# Fitting a nanobody to ribosomal protein uS19

Small ribosomal subunit protein uS19 poses a problem of mixed chemistry. The site in question combines hydrophobic strand residues with several arginines, and a binder must cover the former while accommodating the charge of the latter. All structures and binding outcomes here are computed, and none has been tested experimentally.

Target sequence: MGRSSKKGPYIDPKLKKKIDELNRTGERRVIRTWARDCTIFPEMVGHTIAVHDGRRHVPIYITEQMVGHKLGEFAPTRTYRGHGKDAERTTRRR

Starting nanobody: QVQLQESGGGLVQAGGSLKLSCTASGLTFGYYLLGWFRQIARKKREFVASINGDSGIANYLDSVKGRFIISRDDAKNTLYLQMNSLKPEDTAVYYCAAIVLDESGGDLTLREYWGQGTQVTVSS

Backbone model:
Amino acid sequence: MGRSSKKGPYIDPKLKKKIDELNRTGERRVIRTWARDCTIFPEMVGHTIAVHDGRRHVPIYITEQMVGHKLGEFAPTRTYRGHGKDAERTTRRR
Amino acid sequence: QVQLQESGGGLVQAGGSLKLSCTASGLTFGYYLLGWFRQIARKKREFVASINGDSGIANYLDSVKGRFIISRDDAKNTLYLQMNSLKPEDTAVYYCAAIVLDESGGDLTLREYWGQGTQVTVSS
């Protein structure tokens, strides 16, 4: 795992190491990452990961249903979605 | 000094509804992850729902999907959980949580805040 995206799921080595450390110690802390293309693997479930969306880190609580998806799917970039407030499913207050 | 205060819990018959509220002080809901968790007696705290403060994207535990709706009112600094079609297995202490990203000072600081919990009891 950790191969290029052309050959299969990408597992970011730095993120994997941090997850493995937290699971070994039983600690739960928010993990910051830039690895939007990292596939969500089962050991991540129950952790909060702050994923960069091009402007800031967006925290995501990892659930079992997310396993196999990419981290970036849950922190969409805002450039192509216009003003960042008007996505019908993503904002209700406008 | 961030504080989260839950309200709206109580006793309800199966099939009924409750709306939980979580009011924040000391922070403005914005670029944060906001969520509800629950603790059923003698079990680990369980994720229920989350909403991303910036994108508005919500995620739900499969067993509550379609019955629970997470929302927020930024003007009131309040997070909500509308719970419909309640079942006895929904009985738990419900906790509000916020993951706050503090970008002041050039560094990104991550903090978790939790409320004290509100009891929801669903009788058959």

Numbering is sequential along each chain and follows no antibody scheme. Initially, the nanobody's L33, F37 and F47 gather around target Y61, while CDR3 reaches target V30, R32 and H57. Each variant is made from the working design, the best so far, and compared with it.

## Y31W

Y31 in CDR1 rests against target R56. The variant's predicted affinity is maintained, and the replacement is set aside. No reliable pose emerges, so the tryptophan's contacts are unknown.

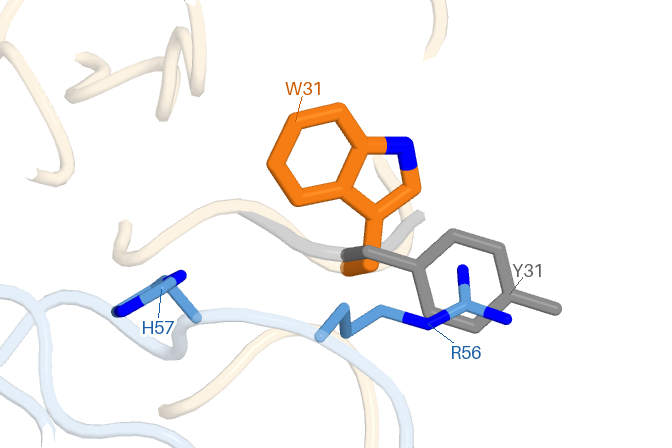
Y31W, overlaid on the earlier pose, near target R56 and H57, with the old side chain gray, the new orange and target residues blue. Throughout, dashed lines are the polar contacts of just the one model drawn; the discussion ignores those that don't recur across predictions.

## G56S

G56 in CDR2 has no lasting target contact. Swapped into the working design, G56S leaves predicted binding essentially unaltered. Serine finds no partner either, and glycine stays.

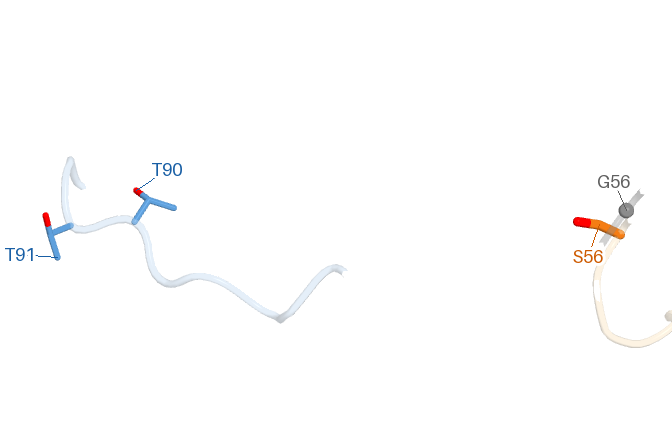
G56S with target T90 and T91.

## I99L

I99 in CDR3 lies against target T48. With I99L, the binder is predicted to bind more tightly, and this becomes the working design. Leucine meets target Y61, the pose shifts, and binder D54 gains a salt bridge to target R56. Moving the side-chain branch outward may allow a better seating.

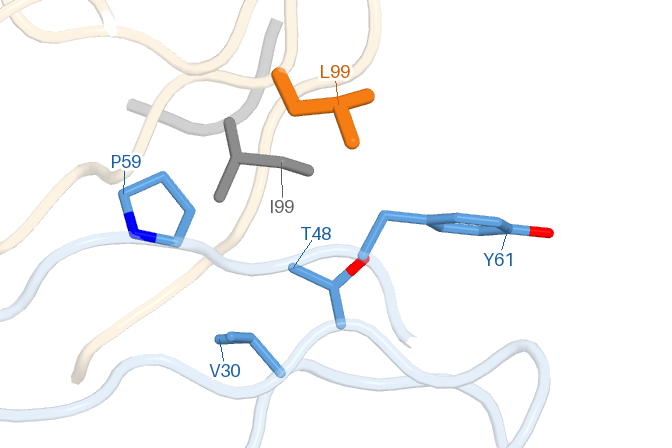
I99L with target V30, T48, P59 and Y61.

## D54V, S55N and D107E

In CDR2, D54 pairs with target R56 but sits near the like charge of target D53, and S55 grazes target P76. D107 in CDR3 brushes target R32. Predicted affinity increases, and all three replacements are kept.

V54 packs against target V58, N55 hydrogen-bonds to the target's F74 backbone and touches P76, and E107 has no steady partner. As the pose shifts, binder N52 gains a hydrogen bond to the target's P59 backbone, while binder Y31 and N59 leave target R56 and F74, respectively. Relieved repulsion and new hydrogen bonds plausibly help, but no replacement can be credited alone.

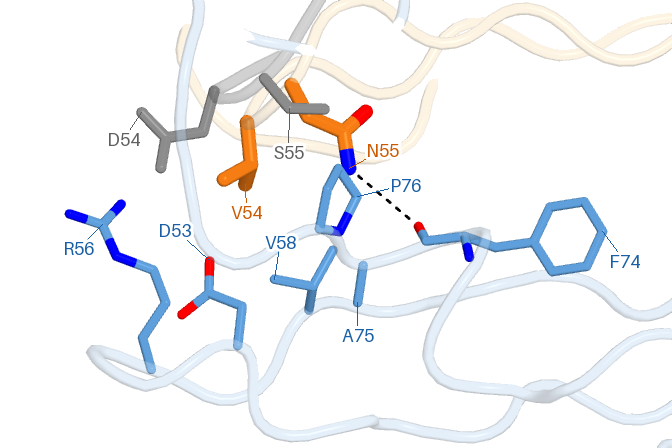
D54V and S55N with target D53, R56, V58, F74, A75 and P76.

## G30D

G30 in CDR1 makes no steady contact. The change has no clear effect on predicted binding and is not retained. Aspartate only skims target R56, perhaps too lightly to matter, although binder Y31 regains that arginine.

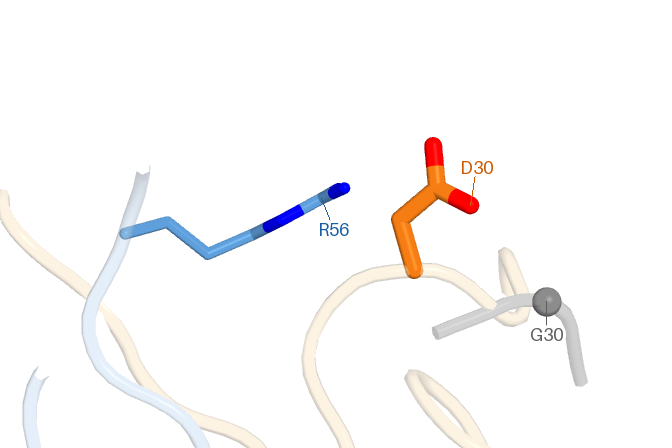
G30D near target R56, with the old binder overlaid on the new pose.

## L33W and L108W

L33 in CDR1 covers target P59, I60 and Y61, and L108 in CDR3 covers target V30 and R32. With both replacements, the binder is predicted to bind far more loosely, so the leucines stay. No dependable pose is found. Either bulky ring, or both, may overfill the interface.

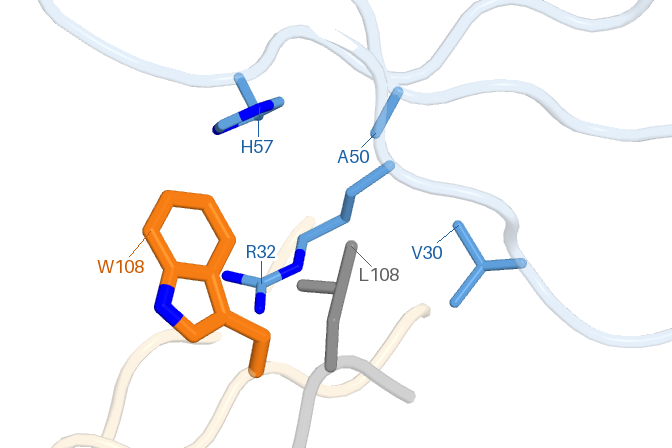
L108W with target V30, R32, A50 and H57.

## E103R

E103 in CDR3 has no consistent target partner. The variant's predicted affinity falls sharply, and it is discarded. Without a reliable pose, contacts cannot explain the loss, but a positive charge near target R32 may be repelled.

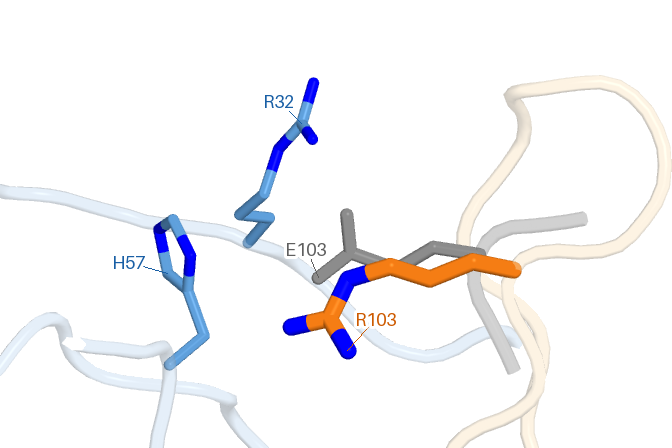
E103R with target R32 and H57.

## L33I and I57V

L33 lies across target P59, I60 and Y61, while I57 in CDR2 touches target F74 and P76. Together the replacements impair predicted binding, and neither is kept. I33 preserves leucine's contacts, but V57 loses target F74. Binder L101 also leaves target A50, although binder Y31 and L99 gain target R56 and Y61. Shortening residue 57 may be the cost, but its effect is not isolated.

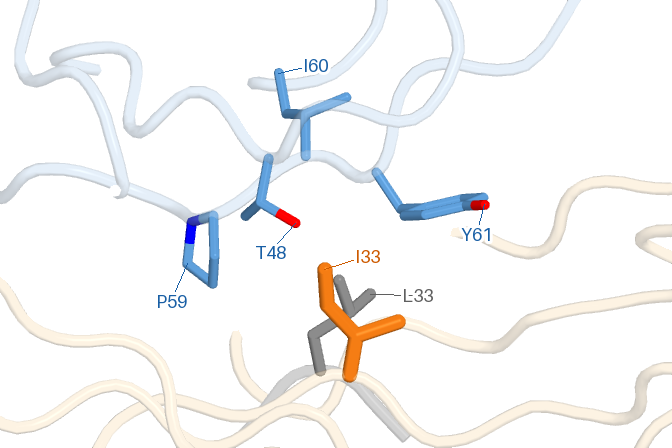
L33I with target T48, P59, I60 and Y61.

## L108E

L108 rests on target V30 and R32. With glutamate here, the binder is expected to hold the target much more loosely, and leucine stays. E108 forms a salt bridge with R32 but abandons V30, while binder I57 and L101 lose target F74 and A50. The ion pair apparently cannot repay the lost hydrophobic packing.

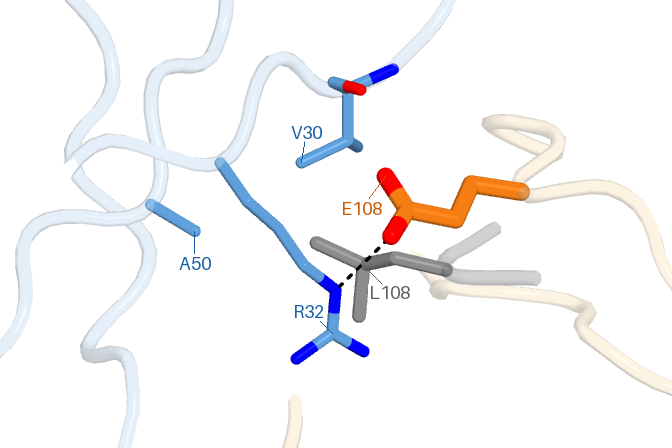
L108E with target V30, R32 and A50.

## L33V

L33 still spans target P59, I60 and Y61. Predicted affinity increases, and L33V enters the working design. Valine touches only P59, but binder Y31 now reaches target R56 and P59, and binder L99 reaches target Y61. A smaller side chain may let its neighbors settle closer.

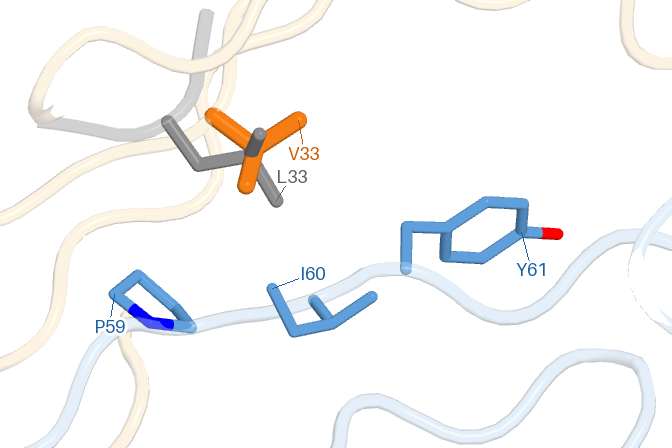
L33V with target P59, I60 and Y61.

## F29N

F29 in CDR1 has no stable contact with the target. Swapped in, F29N boosts predicted binding and is carried forward. Asparagine also lacks a partner, and binder Y31 loses target P59, so the contacts do not explain the gain.

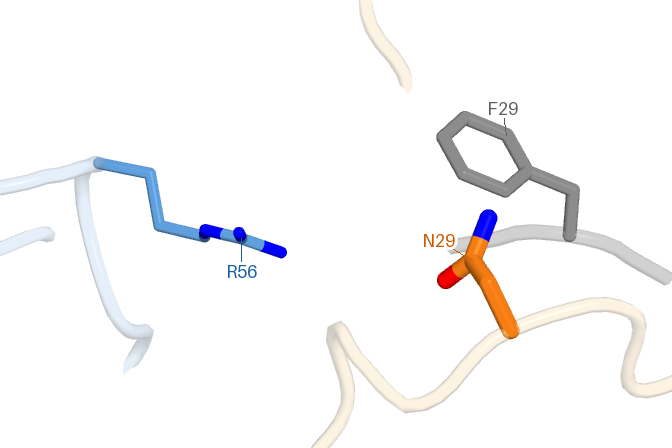
F29N with target R56.

## G30D and Y31W

G30 has no steady partner, and Y31 leans on target R56. With both replacements, the binder is predicted to bind more tightly, and both are adopted. D30 forms a salt bridge with R56, W31 hydrogen-bonds to the target's H57 backbone, and binder V54 gains contact with R56. Each replacement was neutral alone in an earlier design, so they may cooperate or depend on the intervening changes.

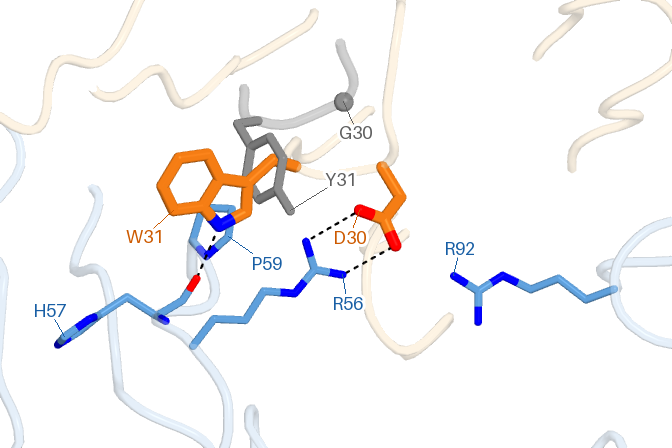
G30D and Y31W with target R56, H57, P59 and R92.

## W31Y, I57K and E112W

W31 bonds to the target's H57 backbone, I57 covers target F74 and P76, and E112 in CDR3 pairs with target R28. Predicted affinity decreases greatly, and the variant is dropped. No trustworthy pose remains. The replacements endanger a hydrogen bond, hydrophobic packing and a salt bridge together, so the blame cannot be divided.

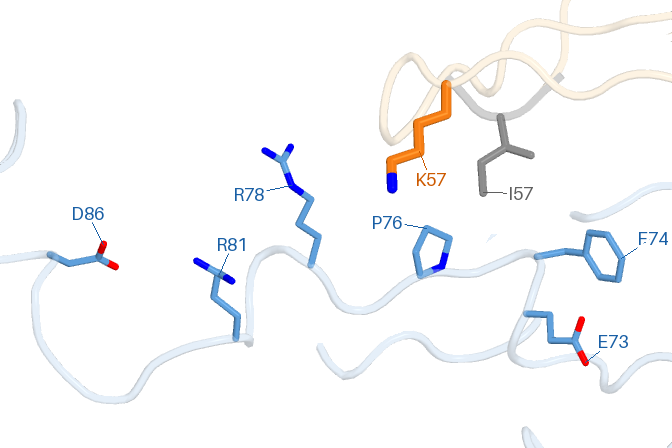
I57K with target E73, F74, P76, R78, R81 and D86.

## V54E and N55S

V54 touches target R56 and V58, and N55 bonds to the target's F74 backbone. The pair weakens predicted binding and is rejected. E54 forms salt bridges with target R56 and R81 but lies near target D53, and S55 has no steady contact. Renewed repulsion, the lost hydrogen bond or both probably outweigh the ion pairs.

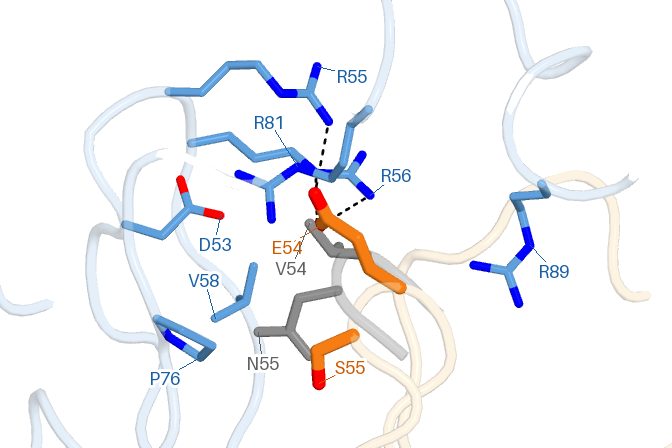
V54E and N55S with target D53, R55, R56, V58, P76, R81 and R89.

## I51L

I51 in CDR2 packs against target R89. With leucine, the binder is predicted to bind much as before, and isoleucine is retained. The R89 contact disappears, suggesting that it contributes little.

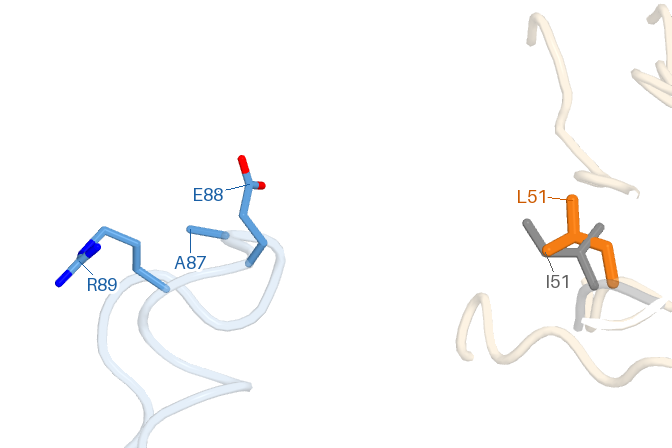
I51L with target A87, E88 and R89.

## S104D

S104 in CDR3 makes no lasting contact. Predicted affinity is maintained, and the working design stands. Aspartate likewise finds no partner, and binder L108 loses target V30 without evident cost.

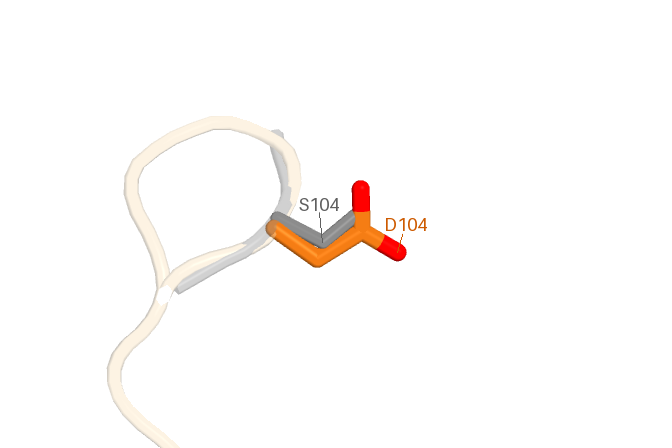
S104D, with no target residue close enough to draw.

## The design with F29N, G30D, Y31W, L33V, D54V, S55N, I99L and D107E

The best design has a confidently modelled interface and is predicted to bind far better than the starting nanobody.

Final sequence: QVQLQESGGGLVQAGGSLKLSCTASGLTNDWYVLGWFRQIARKKREFVASINGVNGIANYLDSVKGRFIISRDDAKNTLYLQMNSLKPEDTAVYYCAALVLDESGGELTLREYWGQGTQVTVSS

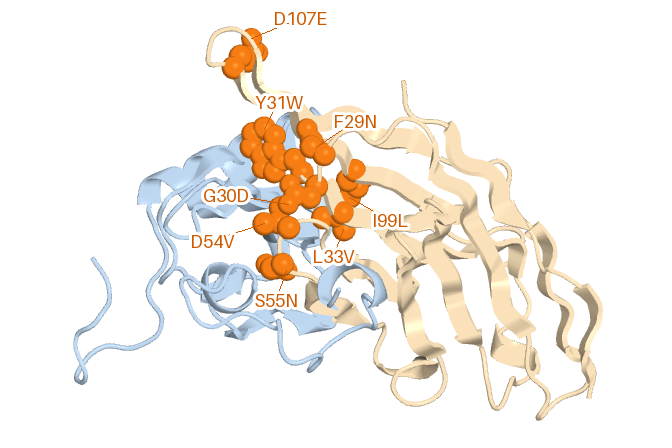
The final complex, with the target pale blue, the binder pale orange and the replaced side chains as orange spheres.

The predictions favor a hydrophobic center of modest side chains. Binder V33 covers target P59, while L99 joins framework F37 and F47 around target Y61. Binder L101, L108 and L110 gather on target V30, and I57 covers target F74 and P76. Around this center, binder W31, N52 and N55 hydrogen-bond to the target backbone at H57, P59 and F74. Acidic binder residues D30, E103 and E112 pair with target R56, R32 and R28, respectively.

Charge seems to help only where it displaces no useful packing. The predictions favor leucine over glutamate at binder position 108, and V54 with N55 over the versions with an acid beside target D53. They argue against arginine at 103, paired tryptophans at 33 and 108, and changing W31, I57 and E112 together.